# Nanobody substitutions against the iron donor protein CyaY

Target, CyaY from a Rickettsiales bacterium: MSSNFLDLANKTLNEIVILLSEFDDEKFEIDFIDNNLNIEFDNGKLFIISIHEPTSQLWLSSPISGAHHFHQVLKDDLSSWQSTRNKEINLFNIIKTEIKKEINEP

Starting nanobody: QVQLVQSGGGLVQAGGSLRLSCAASVRISFIRNIGWYRQAPGKQRELVADISRRGRIDYADSGKGRFTISRDNAKNTVYLQMNRLKPEDTAVYYCHAEELVGGQPGAWGQGTQVTVSS

Numbering runs sequentially along each chain, with no antibody scheme. All structures and binding effects here are computed, not measured.

The site spans a CyaY helix carrying N10, L13, N14, V17, I18, L20 and S21, the turn around D25, and a strand carrying F28, I30, D31 and F32. The nanobody places F30 of CDR1 and L100 and V101 of CDR3 on the largely hydrophobic surface between helix and strand, while its R27 and R53 make polar contacts. Each candidate is built on the best design so far, called the template, and compared with it.

## Candidate 1: F30I

Isoleucine replaces binder F30, whose ring rests against target V17, L20, S21, F28 and I30. Computed binding goes down sharply, and no reliable pose emerges. A smaller, β-branched side chain probably cannot bridge helix and strand as the ring does.

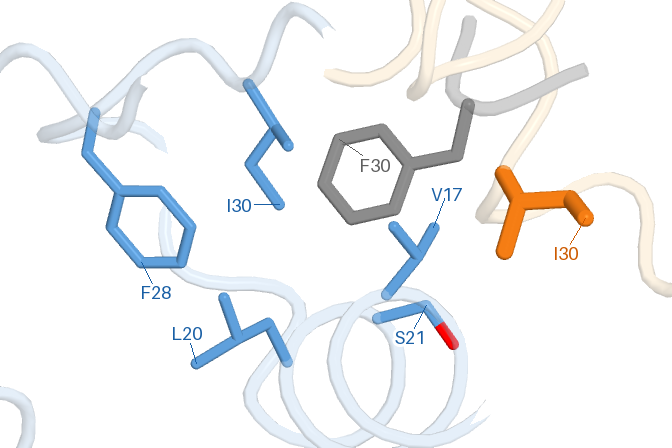
F30I beside target V17, L20, F28 and I30, with the old side chain gray, the new one orange and target residues blue. Here and below, any dashes link polar atoms that lie close in one sampled model; the discussion ignores those that don't recur across predictions.

## Candidate 2: L100Q and G103N

In CDR3, L100 lies along target I30, D31 and F32, while G103 only grazes target D7 and N10. Giving both an amide side chain is strongly disfavored by the calculation. The nanobody's placement becomes uncertain. Polar glutamine may suit the hydrophobic strand surface poorly, but its effect cannot be separated from that of G103N.

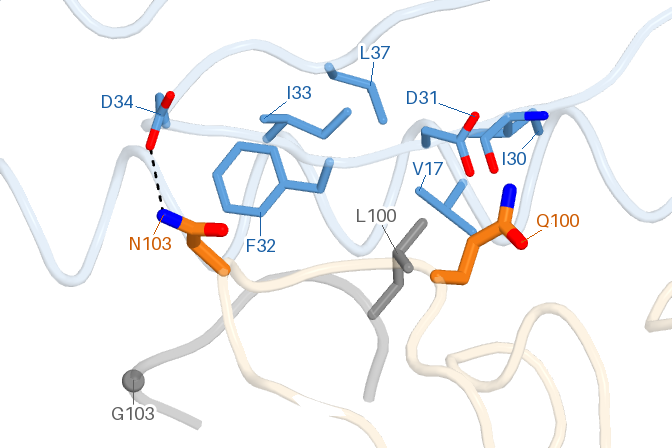
L100Q and G103N, with target V17, I30, D31 and F32.

## Candidate 3: V26I

Binder V26, in CDR1, touches I18 and S21 on the target helix, and isoleucine extends it by one carbon. This candidate is expected to be a stronger binder. I26 meets the same residues, so the gain may come from filling the space more snugly while keeping valine's β-branch. V26I enters the template.

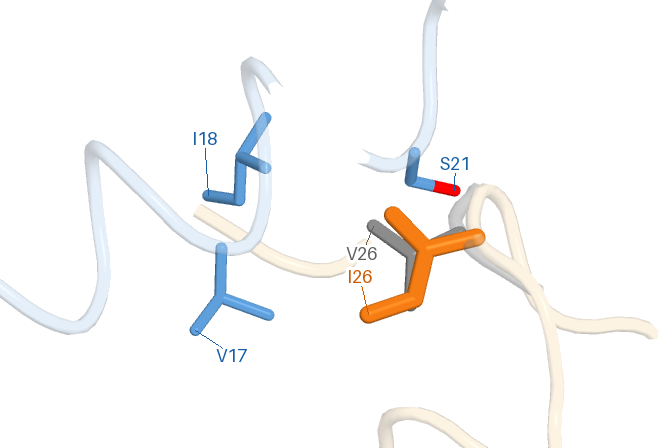
V26I next to target V17, I18 and S21.

## Candidate 4: I26L and F30Y

Binder I26, against target I18 and S21, becomes leucine, and binder F30, in the patch between helix and strand, gains a hydroxyl. Computed binding goes down.

L26 only brushes its partners, and Y30 keeps most of the patch but loses target F28. Binder R27 gives up its backbone hydrogen bond to target S21 and binder L100 leaves target D31, although binder E99 gains a hydrogen bond to target N14. Looser CDR1 packing is a plausible cause, and either substitution could be responsible.

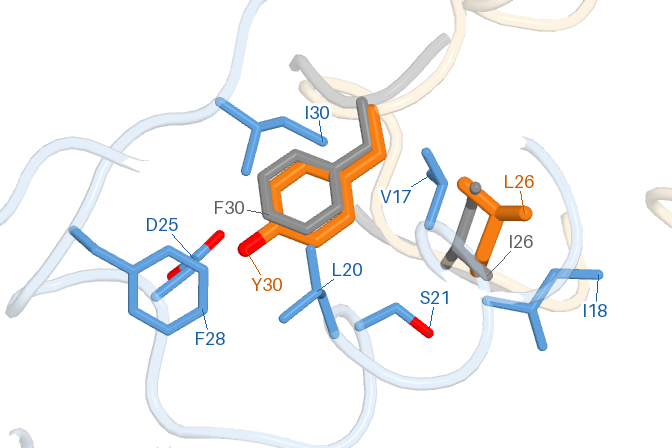
I26L and F30Y among target V17, I18, L20, S21, F28 and I30.

## Candidate 5: G102S

Serine adds a small polar side chain at binder G102, a CDR3 residue whose backbone hydrogen-bonds to target N10. The substitution is computed to be highly unfavorable, leaving no dependable pose. There may be no room for a side chain, or the loop may need backbone angles that glycine adopts most easily.

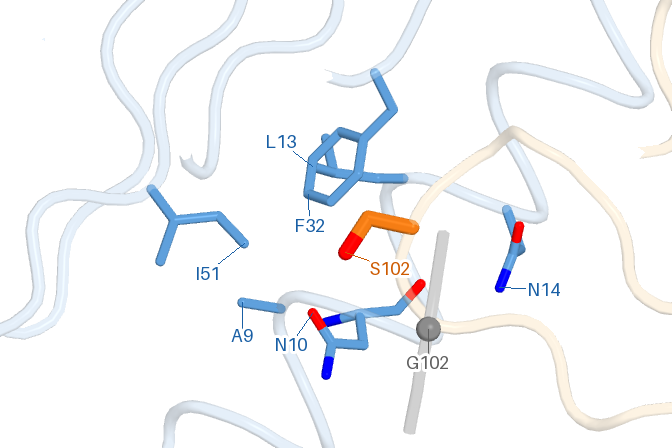
G102S laid onto the template's pose, near target N10, L13, N14 and F32.

## Candidate 6: R53K

Binder R53, in CDR2, hydrogen-bonds to the backbone of target I30 and forms a salt bridge with target D31. With lysine in its place, computed binding is essentially unchanged. K53 keeps the hydrogen bond and touches D31 without the salt bridge, which suggests that this particular ion pair adds little. The template stays as it is.

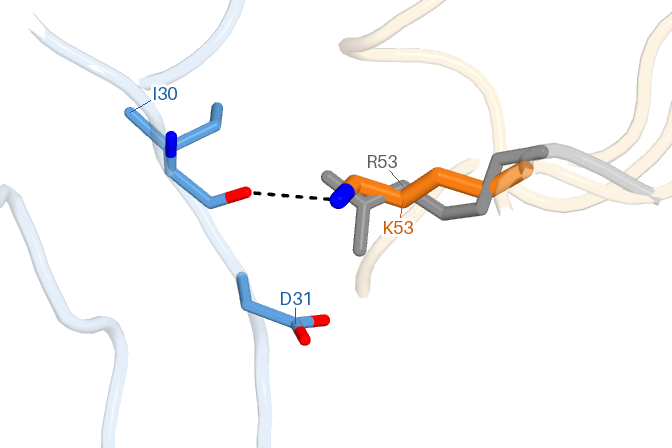
R53K with target I30 and D31.

## Candidate 7: V101T

Threonine swaps a methyl for a hydroxyl at binder V101, which nestles among target N10, L13, N14 and F32 and bonds to N14 through its backbone. A much weaker binder is expected.

T101 retains most of the packing and adds hydrogen bonds to target N14 and the N10 backbone. Elsewhere, binder R27 loses its backbone bond to target S21, and binder Q104 comes off target N10. The new bonds probably fail to repay the cost of stripping water from a hydroxyl beside L13 and F32.

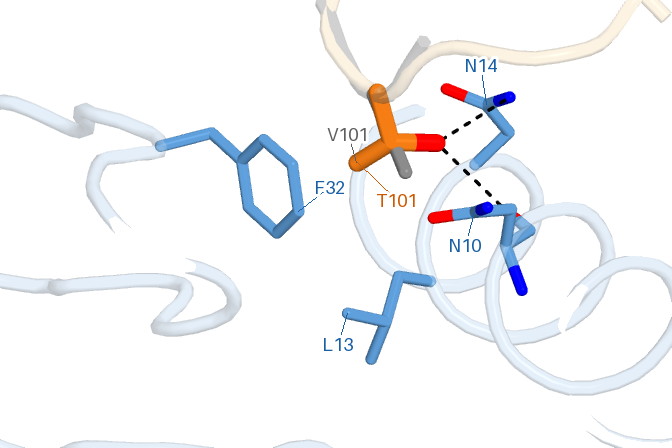
V101T surrounded by target N10, L13, N14 and F32.

## Candidate 8: G102A

Binder G102, with its backbone bond to target N10, now receives just a methyl group. Computed binding falls steeply, and the complex cannot be placed with confidence. Since alanine fares like serine, the likely problem is having a side chain at all, whatever its polarity.

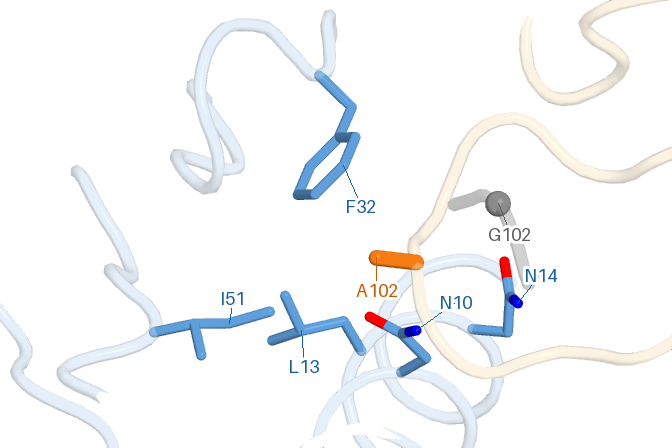
G102A overlaid on the template's pose, with target N10, L13, N14 and F32.

## Candidate 9: R53K and E99Q

Lysine again replaces binder R53, the partner of target I30 and D31. Alongside it, binder E99, which leans on target N14 from CDR3, becomes neutral glutamine. The calculation favors the pair.

K53 behaves as before, and Q99 still touches N14. Binder L100 now reaches target V17, and binder Q104 hydrogen-bonds to the backbone of target D7. Because R53K alone makes no difference on the same template, the gain points to E99Q, at least in the presence of K53. Removing a negative charge may help CDR3 settle against this acidic target. Both substitutions join V26I in the template.

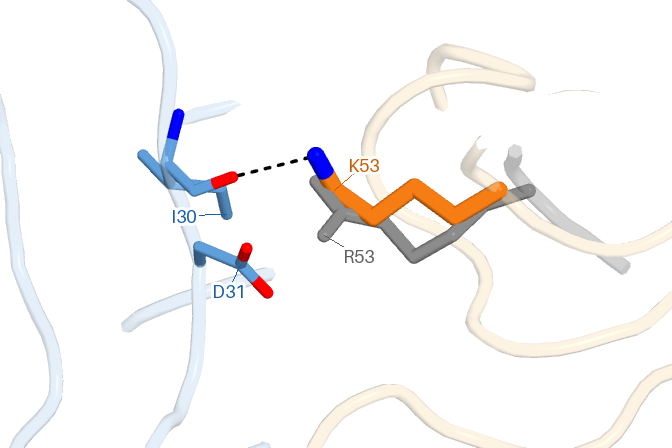
The R53K substitution of this pair, beside target I30 and D31.

## Candidate 10: E98K and P105S

Neither E98 nor P105 in the binder's CDR3 has a lasting contact with CyaY. Reversing the charge of one and replacing the other with serine is computed to be unfavorable.

The new residues also make no stable contact, yet binder R27 loses hydrogen bonds to target S21 and F23, and binder G102 loses its bond to target N10. An indirect effect on loop shape seems likely, from either or both substitutions.

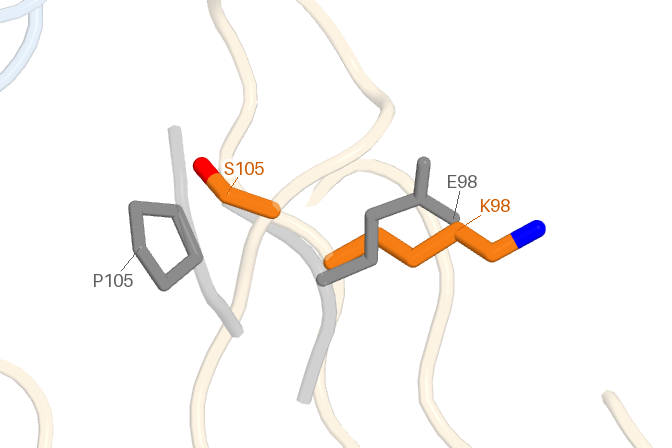
E98K and P105S, with no target residue near enough to draw.

## Candidate 11: G102Q and Q104S

Glutamine replaces binder G102, the backbone partner of target N10. Serine shortens binder Q104, which touches target N10 and K11 and bonds to the D7 backbone. Computed binding goes far down, with no trustworthy pose to inspect. Losing the glycine could suffice, given the serine and alanine results there, so little can be inferred about Q104S.

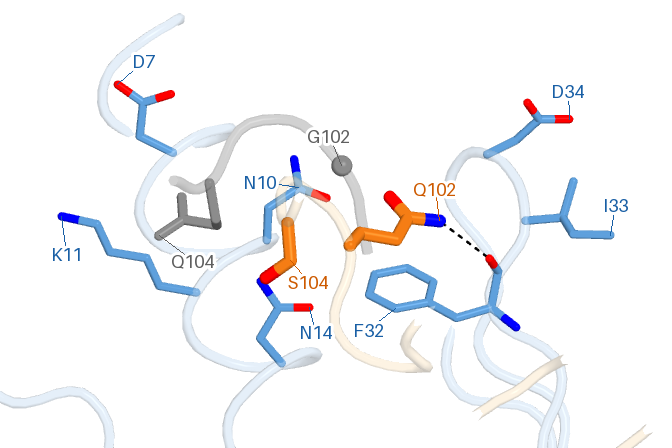
G102Q and Q104S near target D7, N10, K11, N14 and F32.

## Candidate 12: E98K and G103P

Binder E98, which has no steady partner on CyaY, becomes lysine, and binder G103, in glancing contact with target N10, becomes proline. This combination is heavily disfavored by the calculation. No clear pose results, so contacts cannot explain it. E98K has now appeared in two unfavorable pairs, which makes it a suspect without isolating it.

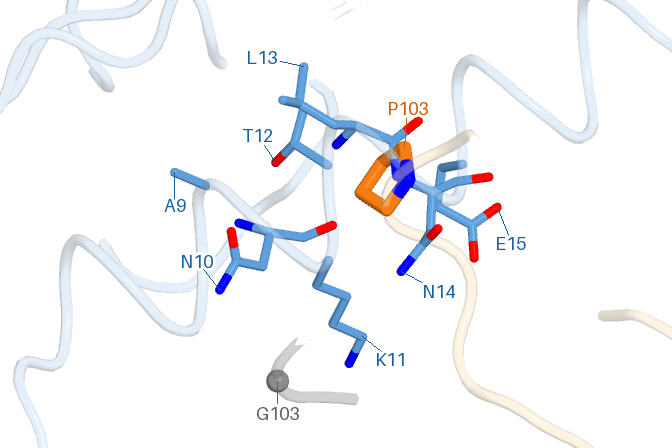
G103P laid onto the template's pose, alongside target N10, K11, L13 and N14.

## Candidate 13: G102Q and P105S

Glutamine at binder G102, whose backbone bonds to target N10, is paired with serine at binder P105, which makes no persistent contact. The result is expected to be a far weaker binder. Q102 keeps the bond and S105 gains no partner, so the contacts leave the drop unexplained. It is consistent with a need for glycine at 102, though P105S may contribute.

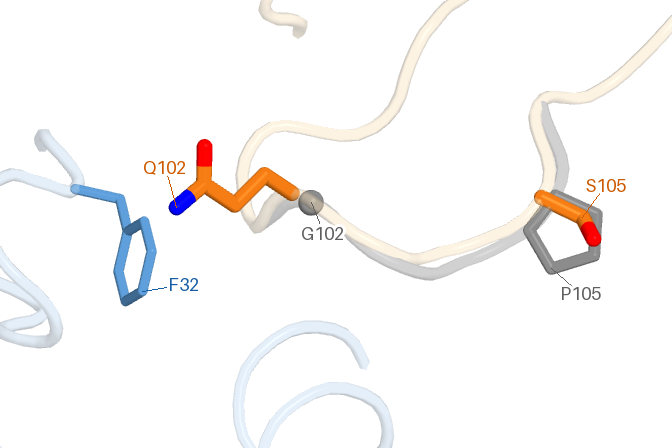
G102Q and P105S with target F32.

## Candidate 14: I26T and L100E

Binder I26, here resting on target S21, becomes threonine. Binder L100, which covers target V17, I30, D31 and F32, becomes glutamate. The pair is computed to be very unfavorable, and the binding mode is unresolved. A carboxylate on a hydrophobic surface next to acidic D31 is probably costly, and threonine may also loosen CDR1 packing.

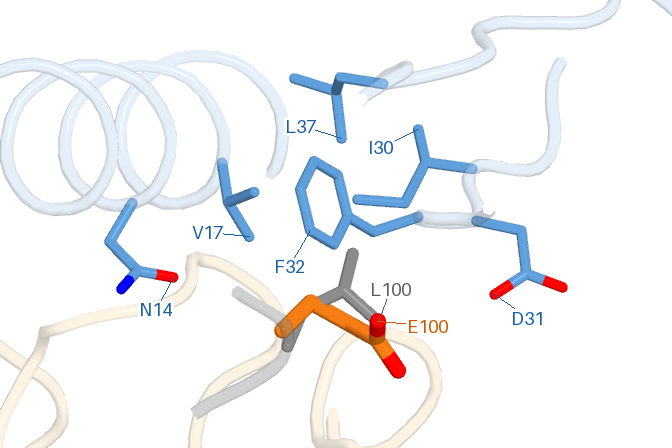
L100E superimposed on the template's pose, with target V17, I30, D31 and F32.

## Candidate 15: G103P and Q104S

Proline replaces binder G103, which skims target N10. Serine replaces binder Q104, which contacts target N10, K11 and the D7 backbone. Computed binding goes up.

The backbone hydrogen bond to target N10 passes from binder G102 to P103, and S104 bonds to target N14. In CDR1, binder R27 trades its bond to the backbone of target D25 for packing and a salt bridge with that residue, and adds a bond to the backbone of target S21.

Proline may stiffen the loop in a shape that lets the short serine reach the helix. Neither substitution is tested alone, and each has appeared in an unfavorable pair, so a poor pair need not condemn both its members. Both enter the template.

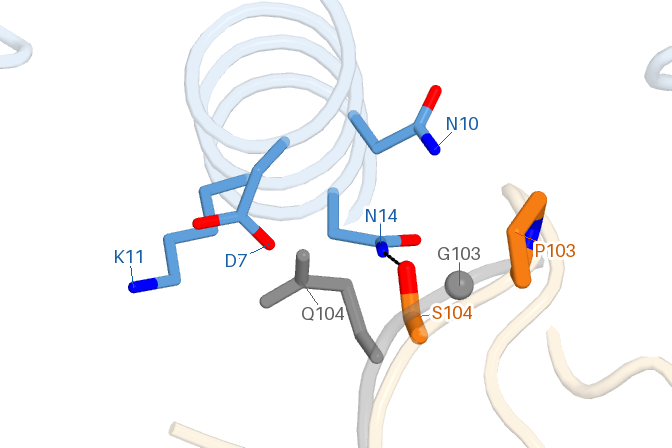
G103P and Q104S beside target D7, N10, K11 and N14.

## Candidate 16: L100F and G102Y

Aromatic rings replace binder L100, seated on target V17, I30, D31 and F32, and binder G102, now only lightly touching target N10 and F32. The calculation strongly disfavors this candidate.

F100 keeps leucine's partners, reaches target L37 and makes a backbone bond to target N14, while Y102 lies against target F32. However, binder R27 loses its backbone bond to target S21, and binder K53 its bond to target I30. Extra bulk in CDR3 may displace the other loops. Losing G102 could account for the drop by itself, so the effect of L100F remains open.

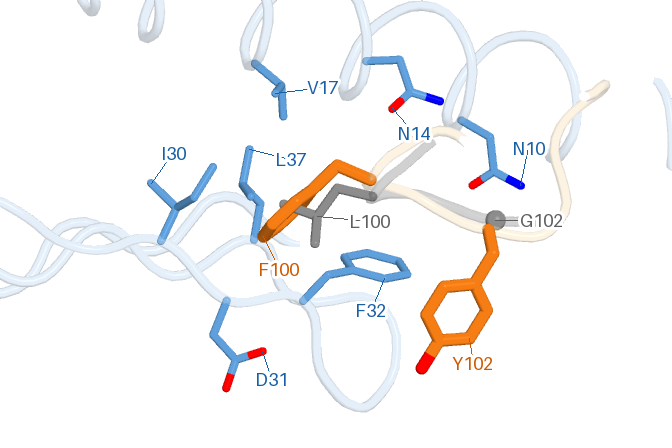
L100F and G102Y among target N14, V17, I30, F32 and L37.

## The final design

The best design is candidate 15, which carries V26I, R53K, E99Q, G103P and Q104S. It is expected to be a much stronger binder than the starting nanobody, and its interface is predicted with confidence.

Final nanobody: QVQLVQSGGGLVQAGGSLRLSCAASIRISFIRNIGWYRQAPGKQRELVADISKRGRIDYADSGKGRFTISRDNAKNTVYLQMNRLKPEDTAVYYCHAEQLVGPSPGAWGQGTQVTVSS

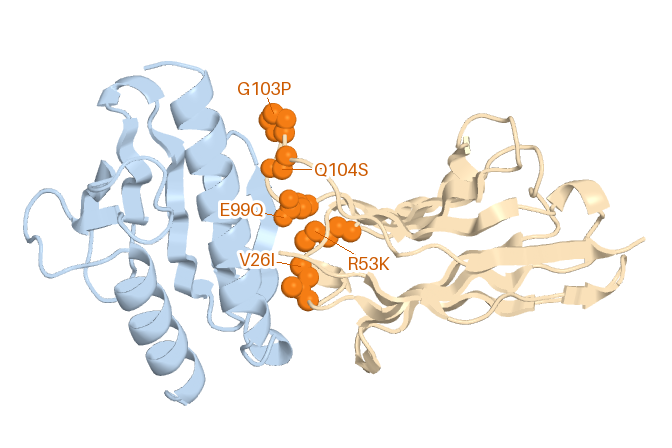
The final complex, with CyaY pale blue, the nanobody pale orange and side chains that differ from the start as orange spheres.

## What the predictions favor against CyaY

The predictions favor a hydrophobic center spanning the target's helix and strand. On the binder, that means phenylalanine at 30, leucine at 100 and valine at 101, with isoleucine at 26 against target I18 and S21. The evidence is most direct at 26, 30 and 101, where single substitutions isolate the effect.

Around this center they favor polar contacts. Binder R27 engages target S21, F23 and D25, binder K53 bonds to the backbone of target I30, and binder R54 forms a salt bridge with target D31. Arginine and lysine appear interchangeable at 53. In CDR3, the preferred arrangement is neutral glutamine at 99, glycine at 102, and proline and serine together at 103 and 104, bonding to target N10 and N14.

The calculations argue against a side chain at binder position 102, isoleucine in place of the ring at 30, and a hydroxyl at 101. Less certainly, because the evidence comes from pairs, they argue against polar or acidic residues at 100 and against altering E98 or P105. Added contacts are no assurance of better computed binding, especially when they bury a polar group or come at the expense of hydrogen bonds in the other loops.